Q: What is the target, and where does the binder sit on it?

A: It is an excisionase from Novosphingobium barchaimii. The binder, a nanobody, sits on a mostly helical patch with adjoining loop and strand residues.

Q: The target sequence is: MPFHRNAHRSNSSMPTPRQNDVGARTISVGLQEAARITGLSRRSLYNCASRGELPLRKVGAKTLVLVDDLHLLITGEAAV

The starting nanobody is: EVQLVESGGGLVQAGGSLRLSCVASGISIKRSIMAWYRQPPGNERDWVATINPRGTNYADSVKGRFTVSRDNAKNTLYLQMNSLEPEDTATYYCWDLLYNIWGQGTLVTVSS

In silico complex, binder last:
């Protein structure tokens, strides 16, 4: 799945499987992947963001979302 | 330690069915956000389906043919694949969002 490294370029290279550590918790995805992961439309994701429920970050033309924030949005529980 | 182990891949004729399993250990999958991806030979890994507490979501190419589900008692994620086509040939991977961990993959080959 795309991380911000994989969101930059797409090839058959996969992220290395990770245990939970500080590095793994900074993983972000673009809005298309966020929609696939959550089952929410891009419009719904923007609505969540406008309500303060989902922090979005713009990096150039890309909009990114942290994986931990998607987890909290969908489950209602902070990542442990 | 968190681990995902896929199984159930094999050779199947076009039109056939196959069920893949992904056994999780070190985490409970009951409320997890998990997905299936597949990597066709010589191609990039593609999203297939996601399951989360709100429901399921599928790639257009598999809707109506594939069903993702989980068995909480066995801590196992399933992918039921029906009406298989040669284009479904790929290595299938399960993935957990929170831990960003993948299984080793299981190969599905669909012959015509």
């Amino acid at each position: 799945m795309p991380f911000h490294r994989n969101a930059h370029r797409s090839n058959s290279s996969m992220p290395t499987p990770r245990q939970n550590d500080v590095g793994a918790r900074t993983i972000s995805v673009g809005l298309q992947e966020a929609a696939r992961i959550t089952g929410l439309s891009r419009r719904s994701l923007y609505n969540c963001a406008s309500r303060g429920e989902l922090p979005l970050r713009k990096v150039g033309a890309k909009t990114l979302v942290l994986v931990d924030d998607l987890h909290l949005l969908i489950t209602g529980e902070a990542a442990v | 330690e968190v681990q995902l182990v896929e199984s159930g891949g094999g050779l199947v004729q076009a039109g056939g069915s196959l069920r893949l399993s992904c056994v999780a250990s070190g985490i409970s999958i009951k409320r997890s956000i998990m997905a299936w991806y597949r990597q066709p030979p010589g191609n990039e890994r593609d999203w297939v389906a996601t399951i989360n507490p709100r429901g399921t979501n599928y790639a257009d190419s598999v809707k109506g043919r594939f069903t993702v589900s989980r068995d909480n008692a066995k801590n196992t994620l399933y992918l039921q694949m029906n009406s298989l086509e040669p284009e479904d040939t790929a290595t299938y991977y399960c993935w957990d969002l929170l831990y960003n961990i993948w299984g080793q993959g299981t190969l599905v080959t669909v012959s015509s």

How do they meet?

A: All structures and binding effects here are computed, not measured, and may be mistaken. Numbering is sequential along each chain, with no antibody scheme. The nanobody's three CDR loops lie against target residues including I37, H71, I74 and T75, while its framework Y37 and W47 meet target E33 and R36.

Q: The starting design is the running best. What do the nanobody replacements P53→V and N100→D do in round one?

A: Together they are predicted to be neutral, and neither is kept. P53 in CDR2 rests on target T75, and N100 in CDR3 on target I27. The variant has no reliable placement, so its contacts are unknown.

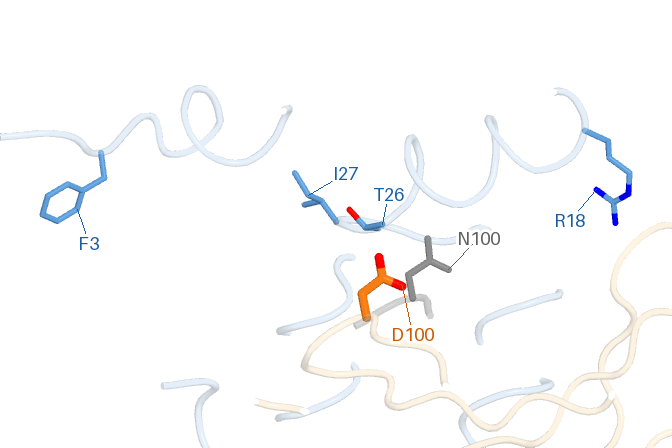
N100→D near target F3, R18, T26 and I27, with the old side chain gray, the new one orange and target residues blue. These views use one predicted model apiece and draw its polar contacts as dashes; the text follows the consensus of the predictions, so the two can differ.

Q: What about R54→Y with W95→F?

A: This pair underperforms in silico and is dropped. R54 in CDR2 touches target I74, and W95 in CDR3 covers target I37. The smaller phenylalanine may cover less, but the new pose is uncertain and either replacement could be responsible.

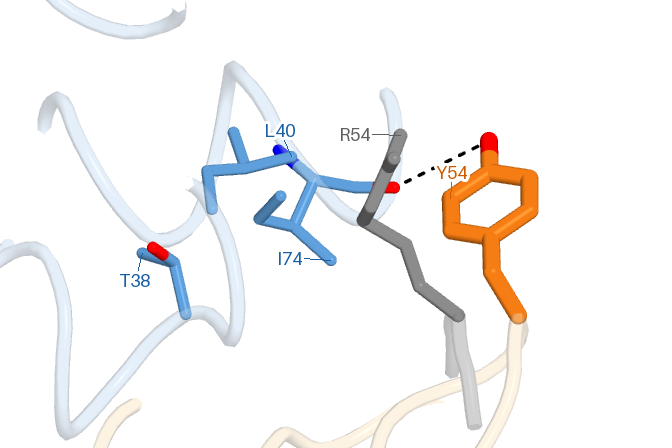
R54→Y beside target T38, L40 and I74.

Q: And P53→E with N57→M?

A: They are predicted to weaken binding. Besides the proline's contact with target T75, they put at risk those of CDR2's N57, which hydrogen-bonds to the backbone of target R36 and touches target G39. Methionine lacks asparagine's amide, a possible cost, though no dependable pose confirms it.

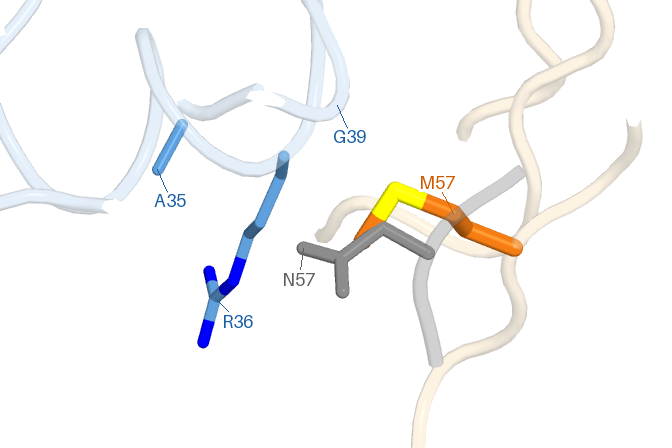
N57→M beside target A35, R36 and G39.

Q: How does R54→G fare alone?

A: It is predicted to be deleterious, so arginine stays. The variant's placement is unclear, but glycine has no side chain to lay against target I74 and may also loosen the loop.

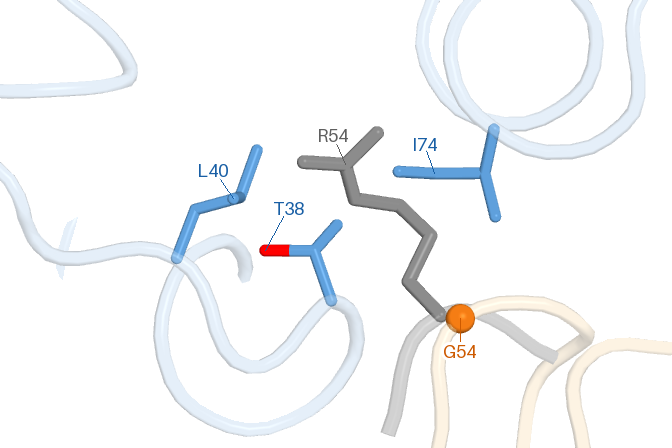
R54→G with target T38, L40 and I74.

Q: What comes of R31→S and I101→Y?

A: Predicted binding is about unchanged, and the running best stands. R31 in CDR1 forms a salt bridge with target E77 and a hydrogen bond to the backbone of target T75, while I101 in CDR3 has no lasting contact. Serine cannot form that bridge, which may therefore be dispensable, unless tyrosine compensates. The new contacts are unresolved.

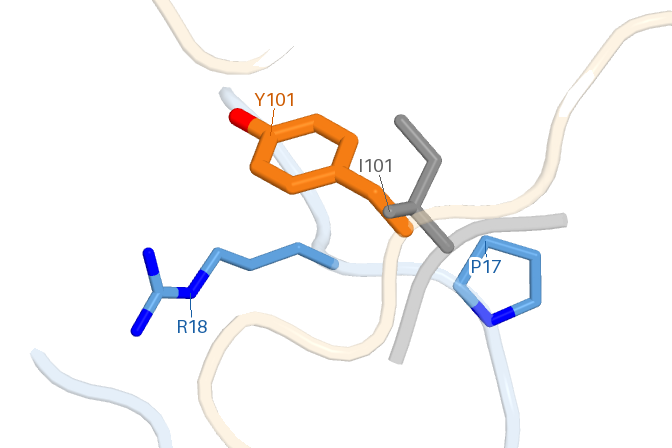
I101→Y near target P17 and R18.

Q: What happens with L97→F and L98→W?

A: The variant is predicted to bind worse. In CDR3, L97 lies against target I37 and V67, and L98 against target H71 and A79. Aromatic rings preserve the nonpolar character but may be too bulky here; without a trustworthy pose, that remains an inference.

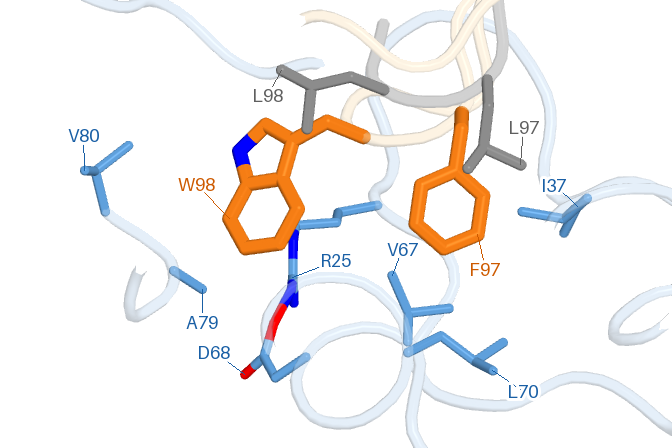
L97→F and L98→W among target R25, I37, V67, D68, L70, A79 and V80.

Q: And P53→F together with L97→A?

A: These are predicted to destabilize the complex, leaving the starting design in place. Alanine probably falls short of target I37 and V67, while phenylalanine replaces a rigid proline beside target T75. The new geometry is uncertain, and the two effects cannot be separated.

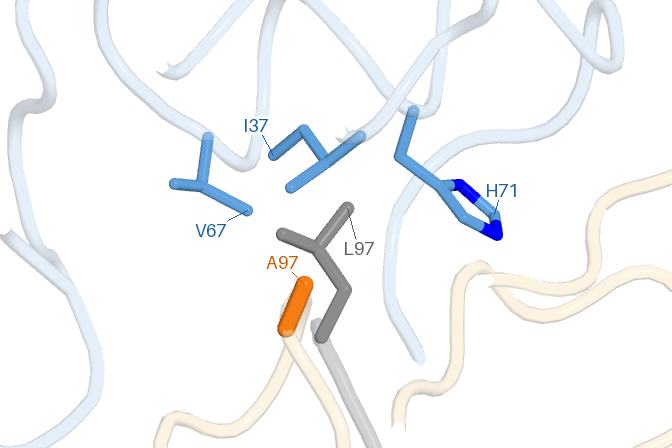
L97→A near target I37, V67 and H71.

Q: Round eight brings I33→V and N100→Y. What is the result?

A: The pair outperforms in silico and becomes the running best. The pose shifts. In CDR1, I33 touches target H71, I74 and T75, whereas the shorter V33 keeps only I74. Y100 retains the contact with target I27 and adds target V67. Its ring plausibly suits these nonpolar residues better than a small amide, though neither replacement is tested alone.

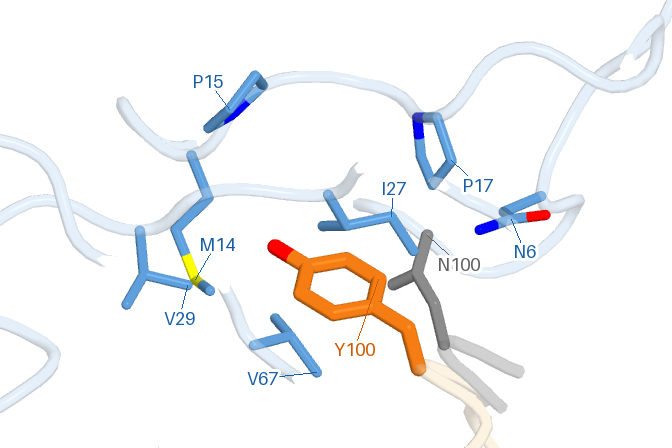
N100→Y among target N6, M14, P15, P17, I27, V29 and V67.

Q: From that design, what do V33→I and Y100→D do?

A: They are predicted to weaken binding and are not kept. The pose moves again, and I33 regains target H71 and T75. D100, however, loses target I27 and V67 and only grazes target P15 and P17. A carboxylate is costly to bury against nonpolar side chains, which may outweigh the recovered contacts.

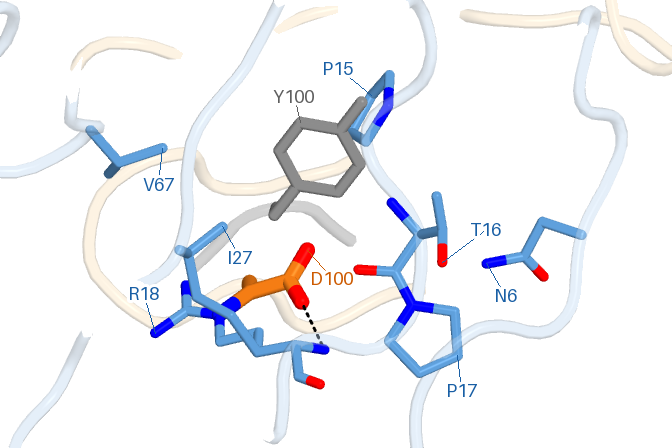
Y100→D among target N6, P15, T16, P17, R18, I27 and V67.

Q: What about L98→M by itself?

A: It is predicted to bind far worse. Leucine sits against target H71 and A79, and the methionine variant cannot be placed reliably. A branched side chain may fit better than a flexible one, but the contacts do not explain so large a loss.

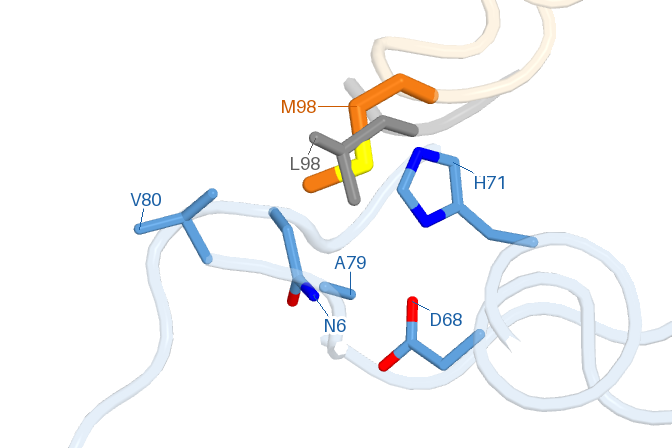
L98→M near target N6, D68, H71, A79 and V80.

Q: And V33→G?

A: This replacement is predicted to be strongly deleterious. Valine leans on target I74, and although no clear pose emerges for glycine, it would presumably leave a gap where both valine and isoleucine supply nonpolar surface.

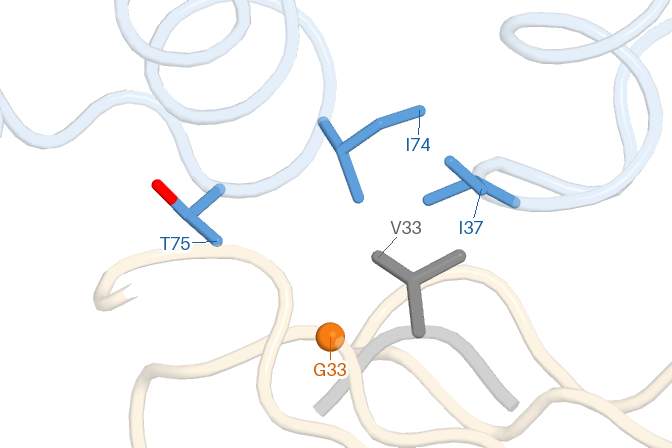
V33→G beside target I37, I74 and T75.

Q: How do P53→L and N57→E compare with the running best?

A: They underperform in silico by a wide margin. Leucine removes the proline ring next to target T75. Glutamate brings a charge near target G39 and, unlike asparagine, has no side-chain hydrogen to donate to the backbone of target R36. Either could matter, and the variant's contacts are undetermined.

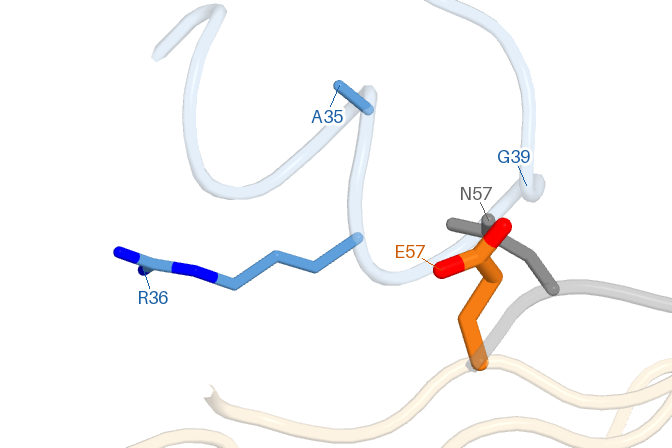
N57→E beside target A35, R36 and G39.

Q: What follows from L97→H and L98→N?

A: They are predicted to destabilize the complex greatly. L97 now touches target I37, V67 and H71, and L98 target H71 and A79. More polar side chains probably suit this largely nonpolar surface poorly, although the variant has no settled pose to show it.

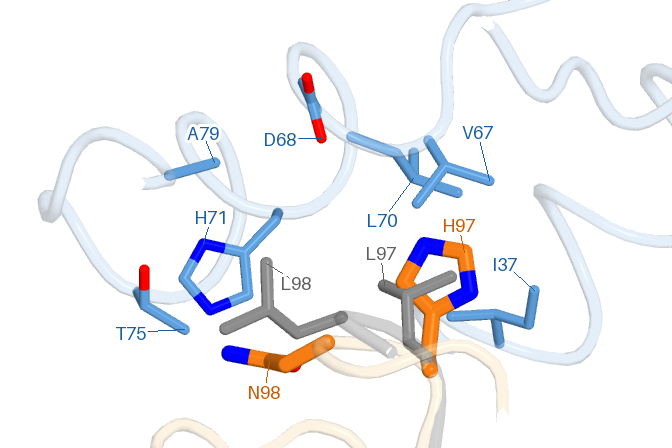
L97→H and L98→N, laid onto the earlier design's pose, with target I37, V67, D68, L70, H71, T75 and A79.

Q: And from L98→F with Y100→H?

A: Binding is predicted to weaken sharply, so both are discarded. Phenylalanine may crowd target H71 and A79, while the smaller, more polar histidine may cover target I27 and V67 less well than tyrosine. With the placement uncertain, neither can be singled out.

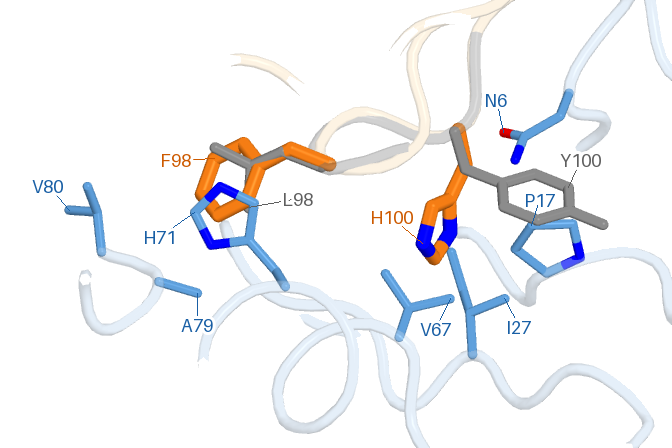
L98→F and Y100→H, laid onto the earlier design's pose, with target N6, P17, I27, V67, H71, A79 and V80.

Q: What does R54→W do in round fifteen?

A: It is predicted to strengthen binding and joins the running best. Arginine touches only target I74, whereas tryptophan spreads across target T38, L40, L73 and I74 and hydrogen-bonds to the backbone of I74. The broad indole seems to fill a mostly nonpolar patch, consistent with the loss on glycine. Tyrosine's earlier loss could reflect its smaller ring or the accompanying W95→F.

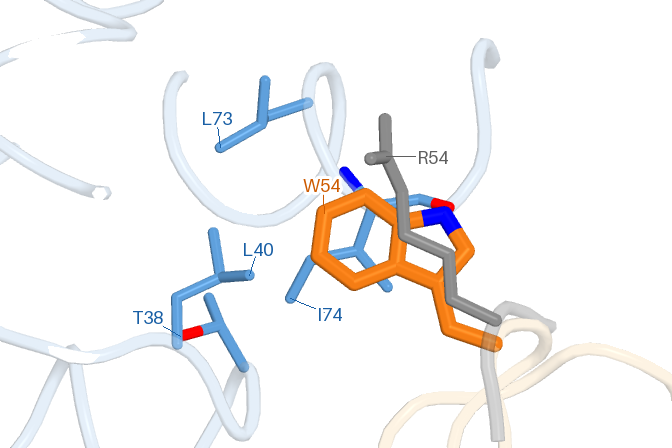
R54→W with target T38, L40, L73 and I74.

Q: How does L98→M fare on this new background?

A: It underperforms in silico again, and leucine stays. L98 touches target H71 and A79, and its backbone hydrogen-bonds to target R18. Methionine keeps only H71 of these and picks up target V80, as does the nanobody's Y99. The new contacts apparently fail to repay those lost.

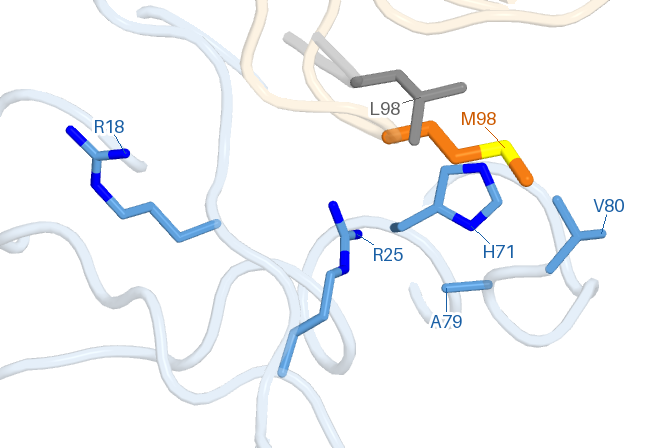
L98→M near target R18, R25, H71, A79 and V80.

Q: What about N57→F with I101→T?

A: The pair is predicted to be beneficial, and both are carried forward. N57 by now touches only target G39, while phenylalanine covers target T38 as well, and the nanobody's P53 gains target I74. I101 merely brushes target P17, and threonine has no persistent contact. A flat ring may lie along the target backbone better than methionine or glutamate, but every replacement at nanobody position 57 comes with a second one, so credit is uncertain.

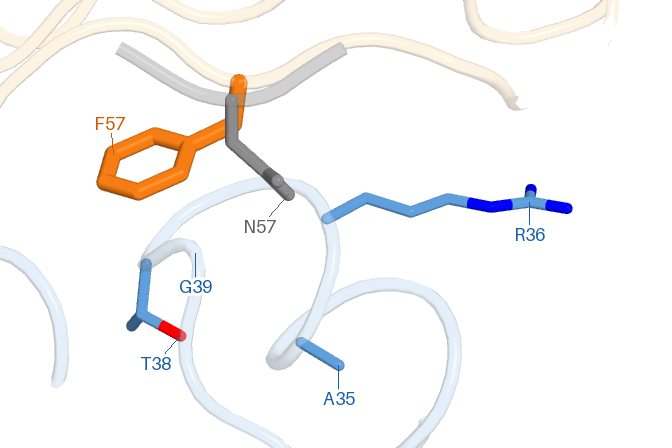
N57→F beside target A35, R36, T38 and G39.

Q: Which design is best overall?

A: The one carrying I33→V, R54→W, N57→F, N100→Y and I101→T. It is predicted to bind far better than the start, with a confidently modelled interface. Its sequence is: EVQLVESGGGLVQAGGSLRLSCVASGISIKRSVMAWYRQPPGNERDWVATINPWGTFYADSVKGRFTVSRDNAKNTLYLQMNSLEPEDTATYYCWDLLYYTWGQGTLVTVSS

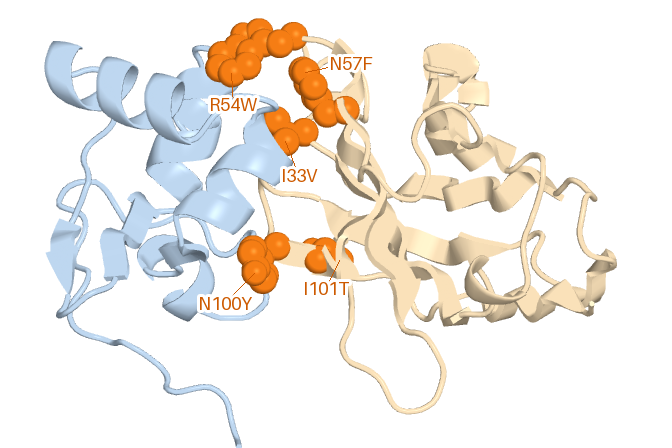
The whole final complex, with the target pale blue, the nanobody pale orange and side chains that differ from the start as orange spheres.

Q: What does this target want from a binder?

A: The predictions favor nonpolar coverage with a particular shape at each position. The clearest case is tryptophan at nanobody position 54, over target T38, L40, L73 and I74. Paired replacements also support tyrosine at 100, against target I27 and V67, and phenylalanine at 57, along target T38 and G39. They favor branched aliphatic residues in between: V33 on target I74, and L97 and L98 around target H71.

The best design also retains the nanobody's P53 and W95, along with hydrogen bonds from its R31, T50 and N52 to the target backbone and from its Y37 to target E33, though none of these is tested alone. The predictions argue against glycine at nanobody positions 33 and 54 and methionine at 98. Less directly, they disfavor aromatic or polar replacements of the two leucines, and trading Y100 for aspartate or histidine.